Student: The target is a bacterial YbjN domain-containing protein: MTISAKAFCLLAGLLFGLPAQAWEIGEFRNGMSRSEVQQALKTWNFDQTMPVGNDGLFAYDLPGNPTGRRFLFTFCNDKLVAFDQEIEPDFRHFVTIASNYSNLYGNPLKVIPYTSVVASGEKNLLAMFWRKGSDYLGLKYVLYANSEQLSMTVQVGNNCWQAPR

The starting binder is a nanobody, numbered sequentially along its chain: QVQLVESGGGLVQAGDSLRLSCAASGRNFYLDDMGWFRQAPGKERERVASIEWFNGKTDYADSVKGRFTISRDNAKRTLYLQMNTLKPEDTAVYYCAADVFPEGLYWGQGTQVTVSS

Predicted complex (target, then binder):
């Protein structure tokens, strides 16, 4: 008695379940090649794009552009594995986003306070990470001596670096 | 692992210019806060110049403002320090540093700059 290849594929799918969908933000999704990301960026009309070594791509608006966007794309073996975006740094934004992520995804997987002394002086930050299926969602607020930054990240586990656990 | 290698140091006369380079490797070069420090003989290491993550904002120690310029070439993964109008008090070992969250500070080996009067 032989089981058809079609019946076997259906049983394999049912037995293993479908994998959780990896991260997707607008047109950008896990697994895109660099050239696919560059093509998608054409419709966004960023003021500038530039490579970051062989493994990154930075897209940003210049000062005076009201959209004020800054996106960083990071690749592992020519596959998009992480997306970072700068957000207007405001503690209310930080708390609101962290609360929304906690409501959607449960308690943070990890909360990392971090202090350092860089050439401009003290650097103090708090990073929070959540797990959503195979993805890691991150939120990082950084206080420098005379400035601040807020950024969001989404990333998937990969062979180029170790994601937060 | 982040690796930082400085070059461009040497012996120069007061008033001369010199450009230091720091070649960096690692995933998050653009995301890493980078800067230059220096240590003169018998003195503590002091901050010289910095460039912040994402925004590219620069800052300088008062003793070098107007004379030194930090810059970054992301495509080459290289940090620069242009030092103009050098003075004998600028004599030091110059170190490139990167703050790699969450690992901490990484330092280069240093490059000697000697300014004779």
């Amino acid at each position: 008695m032989t089981i058809s290849a079609k019946a076997f594929c259906l049983l394999a799918g049912l037995l293993f379940g479908l994998p959780a969908q990896a991260w997707e933000i607008g047109e950008f999704r896990n697994g895109m090649s660099r050239s696919e990301v560059q093509q998608a960026l054409k419709t966004w009309n960023f003021d500038q794009t530039m490579p970051v070594g062989n493994d990154g791509l930075f897209a940003y608006d210049l000062p005076g552009n009201p959209t004020g966007r800054r996106f960083l794309f990071t690749f592992c073996n020519d596959k998009l594995v992480a997306f970072d975006q700068e957000i207007e740094p405001d503690f209310r934004h930080f708390v609101t986003i962290a609360s929304n992520y906690s409501n959607l995804y449960g308690n943070p997987l990890k909360v990392i306070p971090y202090t350092s002394v860089v050439a401009s002086g003290e650097k103090n930050l708090l990073a929070m990470f959540w797990r959503k299926g195979s993805d890691y969602l991150g939120l990082k607020y950084v206080l420098y001596a005379n400035s601040e930054q807020l950024s969001m990240t989404v990333q998937v586990g990969n062979n180029c670096w170790q994601a937060p656990r | 692992q982040v690796q930082l290698v400085e070059s461009g140091g040497g012996l120069v006369q007061a008033g001369d210019s010199l450009r230091l380079s720091c070649a960096a490797s690692g995933r998050n070069f653009y995301l890493d806060d980078m800067g230059w420090f220096r240590q003169a003989p018998g003195k503590e290491r002091e901050r010289v110049a910095s460039i912040e993550w994402f925004n590219g904002k620069t800052d300088y120690a008062d003793s070098v403002k107007g004379r030194f310029t930090i810059s970054r070439d992301n495509a080459k993964r290289t940090l620069y320090l242009q030092m103009n109008t050098l003075k004998p008090e600028d004599t030091a070992v110059y170190y490139c540093a990167a703050d790699v969250f969450p690992e901490g500070l990484y330092w280069g080996q240093g490059t000697q700059v000697t300014v004779s009067s």

How does it sit?

Tutor: All structures and outcomes here are computed predictions, not measurements. The nanobody lies across the target's strands and adjoining loops. Its Asp33 in CDR1 and Asp99 in CDR3 both form salt bridges with target Lys123. Its Phe101 rests on a largely hydrophobic patch, while CDR2 and the framework meet the target loop around Ala119.

Student: Binder Asp99 also hydrogen-bonds to target Tyr114 and Ser116, and binder Gly104 grazes that tyrosine. What do D99S and G104K do?

Tutor: The variant scores far below the start and has no reliable pose. Serine cannot keep the salt bridge, though the added lysine may also be responsible.

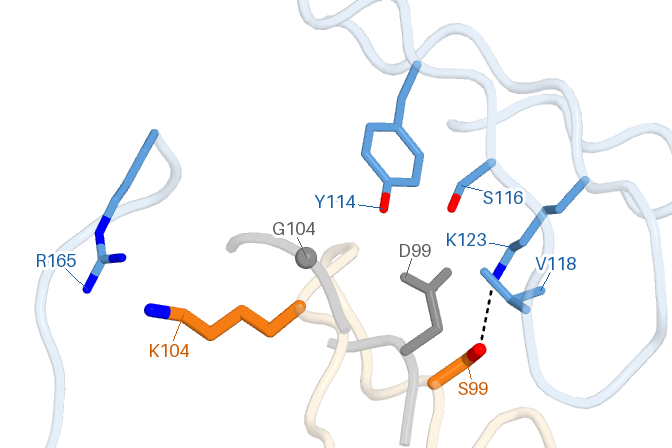
D99S and G104K near target Tyr114 and Lys123, with old side chains gray, new ones orange and target residues blue. Throughout, dashed lines are the polar contacts of just the one model drawn; the discussion ignores those that don't recur across predictions.

Student: In CDR1, Arg27 lies against target Trp161. What about R27Y with D99F?

Tutor: Predicted binding is greatly reduced, and placement is uncertain. Phenylalanine probably suits the aspartate's polar partners poorly.

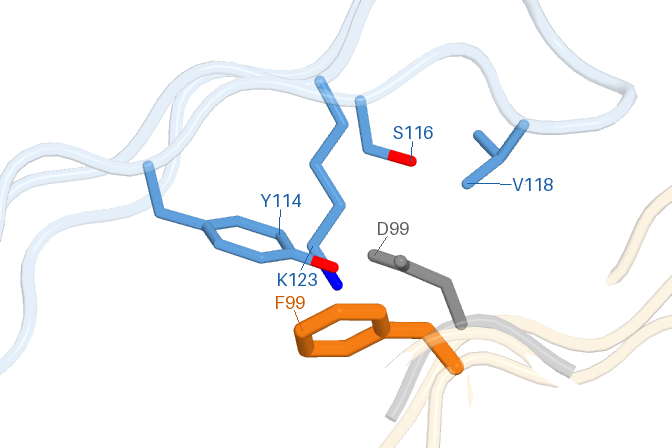
D99F laid onto the earlier pose, beside target Tyr114, Ser116 and Lys123.

Student: Binder Asp33 also hydrogen-bonds to target Tyr144, while Leu105 in CDR3 brushes target Ser116 and Val117. And D33N with L105R?

Tutor: It is far inferior by the score, with no dependable pose. Both mutations make the binder more positive, which may be unwelcome near target Lys123.

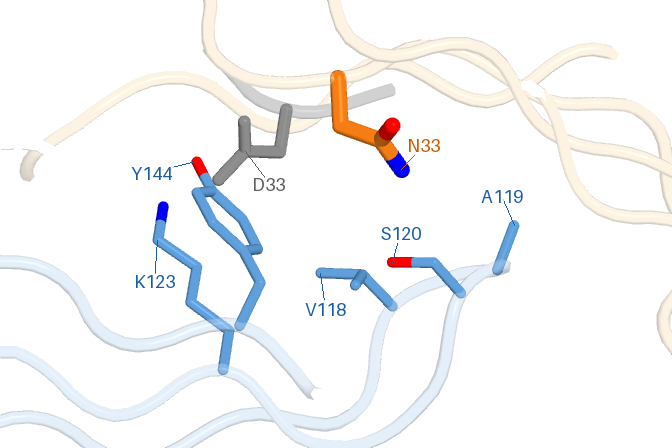
D33N beside target Lys123 and Tyr144.

Student: Suppose D33G comes with V100T, at a CDR3 valine that just reaches target Tyr114?

Tutor: Expected affinity drops sharply, and no clear pose emerges. Glycine removes the carboxylate and may loosen CDR1, but its effect isn't isolated.

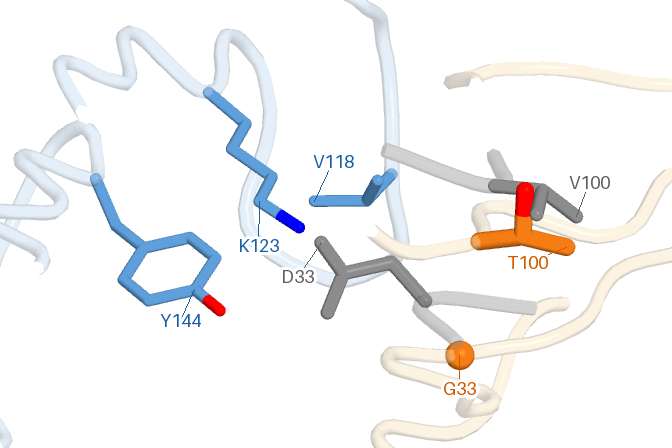
D33G and V100T with target Val118, Lys123 and Tyr144.

Student: Binder Phe101 covers target Ile112, Tyr114, Leu125 and Phe129. How does D33L with F101I fare?

Tutor: It scores far below the start and cannot be placed reliably. Losing either the charge or the broad aromatic face could explain that.

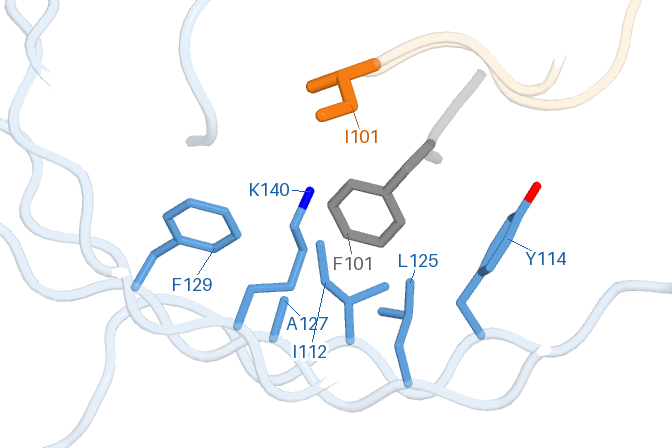
F101I laid onto the earlier pose, among target Ile112, Tyr114, Leu125 and Phe129.

Student: Glu52 in CDR2 leans on target Tyr144 and hydrogen-bonds to target Ser147. What does E52L do alone?

Tutor: Predicted binding is essentially unchanged, so the start remains the running best. Leucine keeps the tyrosine contact, while the hydrogen bond and some packing elsewhere disappear. The acid seems dispensable.

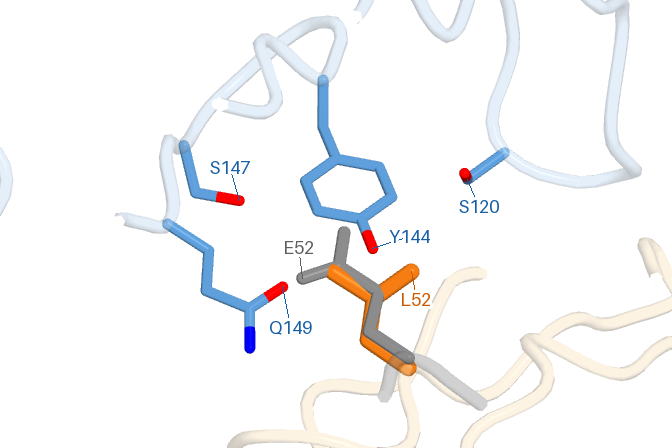
E52L near target Tyr144 and Ser147.

Student: Ser50 in CDR2 touches target Ala119 and hydrogen-bonds to the backbone of target Ser120. What about S50G with R27Y?

Tutor: This scores above the start and becomes the running best. Binder Tyr27 still meets target Trp161, while Gly50 hardly reaches the target loop. Aromatic packing or extra room might help; the contacts don't say which.

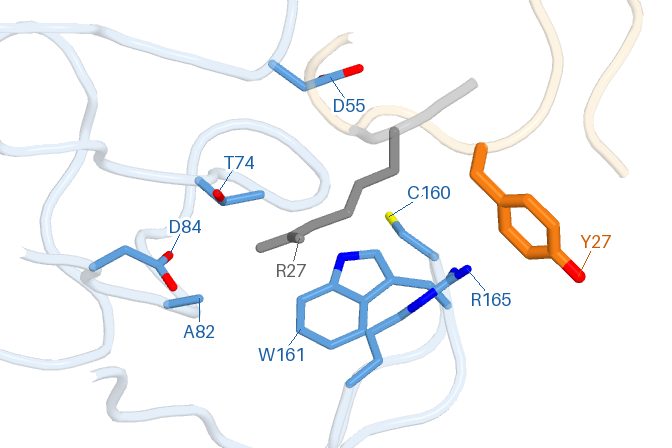
R27Y beside target Trp161.

Student: On that background, what if E52N and D99E change the acids facing target Ser147 and Lys123?

Tutor: They are expected to reduce affinity. Binder Asn52 hydrogen-bonds to target Tyr144. Binder Glu99 keeps the salt bridge but loses target Ser116, and binder Asp32 replaces Asp33 at the lysine. The longer acid may disturb this network.

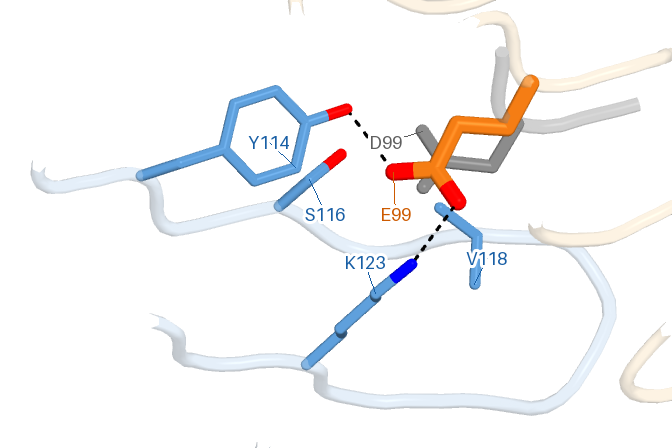
D99E with target Tyr114, Ser116 and Lys123.

Student: Asn28 in CDR1 rests against target Asp55. What happens with N28D plus D33N?

Tutor: The variant falls far below the running best. Binder Asp28 has no lasting contact, perhaps repelled by that aspartate. Binder Asn33 meets target Val118 and Ser120 but cannot form a salt bridge.

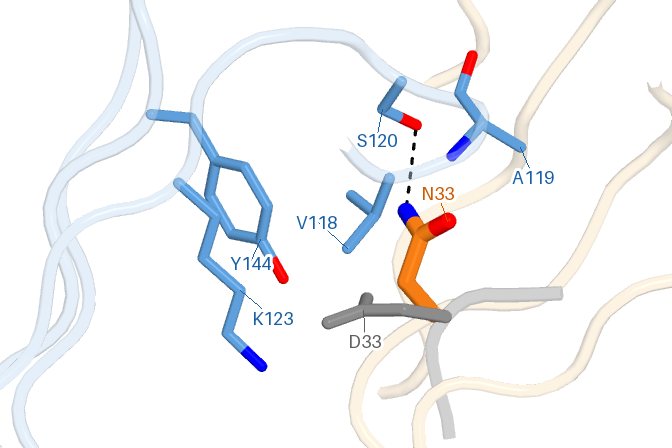
D33N among target Val118, Ser120 and Lys123.

Student: Trp53 in CDR2 now lies on target Val52 and Leu72. And W53I with D99L?

Tutor: Predicted binding is reduced, and the pose differs. Binder Ile53 only skims target Gln162 to Pro164, while binder Leu99 meets target Tyr114 and Leu125. That packing apparently cannot replace the lost ring and polar bonds.

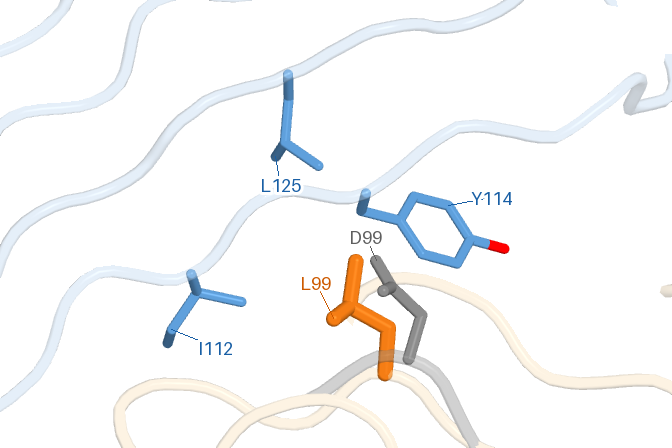
D99L near target Tyr114 and Leu125, with the old binder laid onto the new pose.

Student: What if E52F and D99F put rings where the acids meet target Ser147 and Lys123?

Tutor: That is predicted to diminish binding greatly, leaving no trustworthy pose. Lost polar bonds and added bulk are both plausible causes.

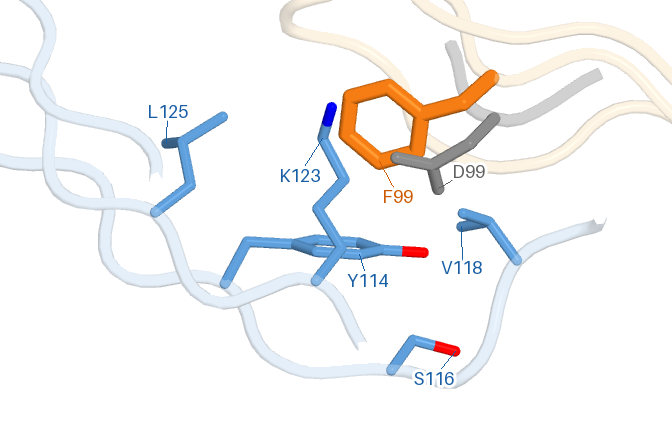
D99F beside target Tyr114, Ser116 and Lys123.

Student: The backbone of binder Gly104 now hydrogen-bonds to target Tyr114. How about G104I with D33N?

Tutor: It is far inferior by the score, and its placement is unresolved. Isoleucine may restrict CDR3, though the missing charge at binder position 33 is again a suspect.

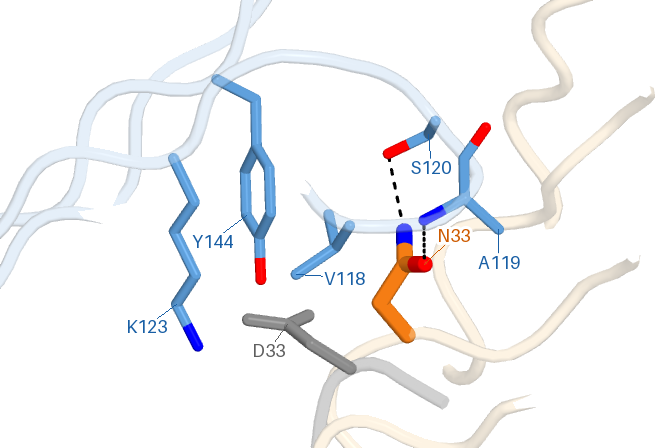
D33N near target Ser120, Lys123 and Tyr144.

Student: Binder Tyr27 touches target Trp161, and binder Glu52 reaches target Tyr144 and Ser147. What follows from Y27R with E52D?

Tutor: The pair scores below the running best. Binder Arg27 moves to target Cys160, and binder Asp52 only grazes target Tyr144 and Gln149. The lost ring or the shorter reach could be responsible.

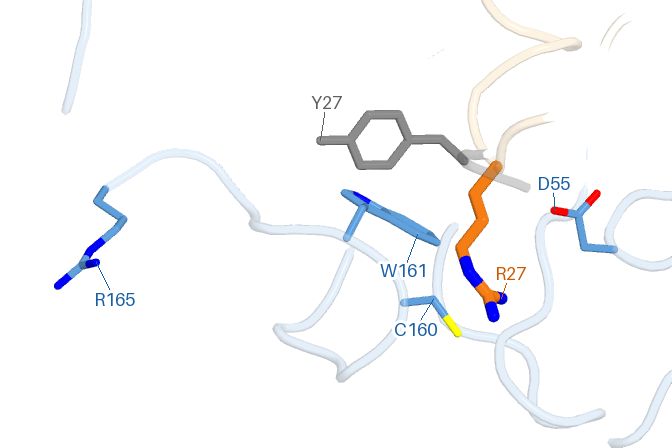
Y27R with target Cys160 and Trp161.

Student: Phe29 in CDR1 has no consistent target contact. What does F29S do alongside E52L?

Tutor: Predicted binding is improved, and both mutations are carried forward. The pose shifts: binder Ser29 nestles against target Val52 and Leu72 and hydrogen-bonds to target Thr74 and, through its backbone, Asp55. Binder Leu52 meets target Ser120 and Tyr144, while binder Asp33 leaves target Lys123 and Tyr144. Since E52L was neutral earlier, the small serine may be letting CDR1 settle closer, though the background differs.

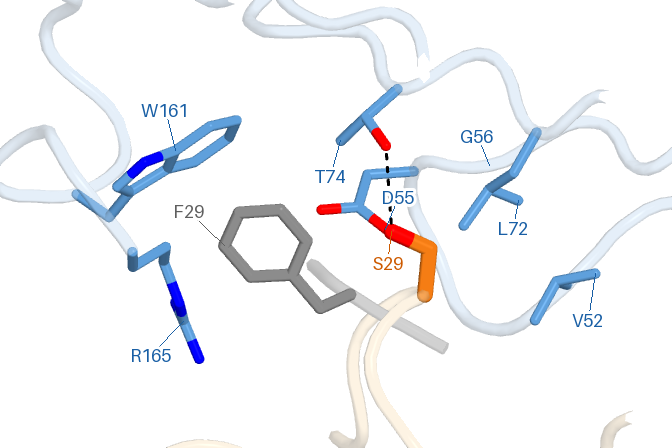
F29S among target Val52, Asp55, Leu72 and Thr74.

Student: Thr58 in CDR2 hydrogen-bonds through its backbone to target Asn146, and binder Phe101 now contacts target Ile112, Leu125, Ala127, Lys140 and Arg165. What about T58K with F101W?

Tutor: The variant is superior by the score and becomes the running best. Binder Lys58 keeps the backbone bond, and binder Trp101 spans target Ile112, Tyr114, Leu125 and Lys140, although binder Asp32 loses a salt bridge to that lysine. The larger ring may cover the patch better, but neither mutation is tested alone.

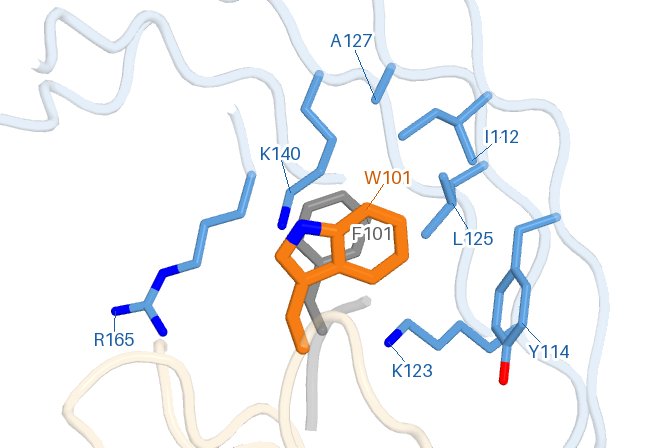
F101W with target Ile112, Tyr114, Leu125 and Lys140.

Student: Phe54 in CDR2 sits against target Tyr144, Ser147 and Gln149, its backbone bonded to target Arg70. And F54R?

Tutor: It is expected to enhance affinity and is kept. Binder Arg54 retains the backbone bond and lies along target Phe58 and Leu72, while the framework gains contacts with target Pro51 and Gly53 and CDR1 loses some. Arginine's long, flexible chain may fit this surface better.

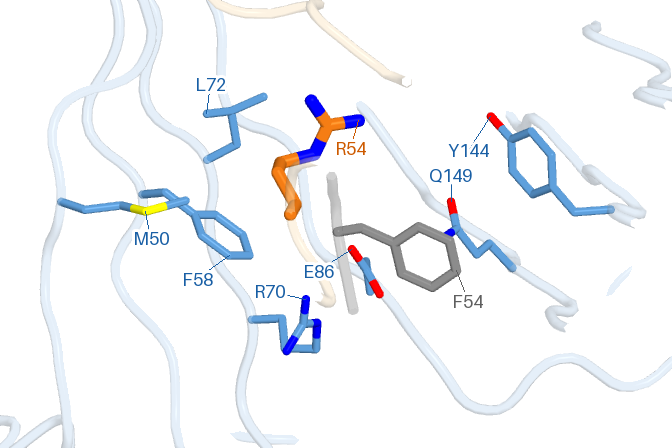
F54R beside target Phe58, Arg70 and Leu72.

Student: Which design is best overall?

Tutor: The one carrying R27Y, F29S, S50G, E52L, F54R, T58K and F101W, which scores far above the start with a confidently predicted interface: QVQLVESGGGLVQAGDSLRLSCAASGYNSYLDDMGWFRQAPGKERERVAGILWRNGKKDYADSVKGRFTISRDNAKRTLYLQMNTLKPEDTAVYYCAADVWPEGLYWGQGTQVTVSS

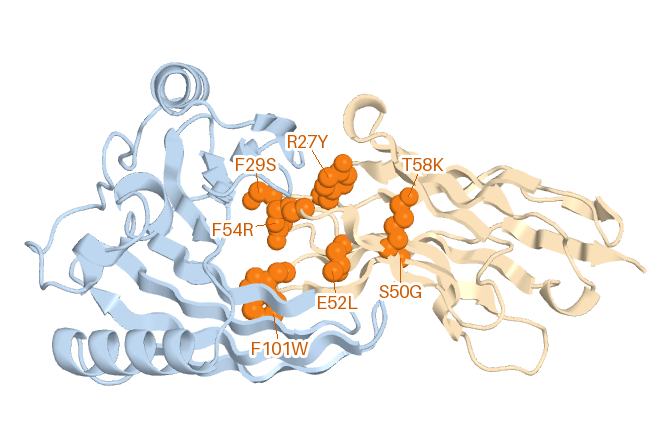
The final complex, with the target pale blue, the binder pale orange and mutated side chains as orange spheres.

Student: So what does this target want from a binder?

Tutor: The predictions favor aspartates at binder positions 33 and 99. In the final pose, binder Asp99 and Asp32 pair with target Lys123, while binder Asp33 hydrogen-bonds to target Ala119 and Ser120, so its value may go beyond a salt bridge.

Elsewhere on the binder, they favor a broad aromatic at 101 for the hydrophobic strand patch, a small polar residue at 29 near target Thr74, and arginine at 54. Tyr27, Gly50, Leu52 and Lys58 fit too, though only Arg54 has a gain shown in isolation. Above all, they argue against replacing binder Asp33 or Asp99: every variant that does so scores lower, although each also carries a second mutation.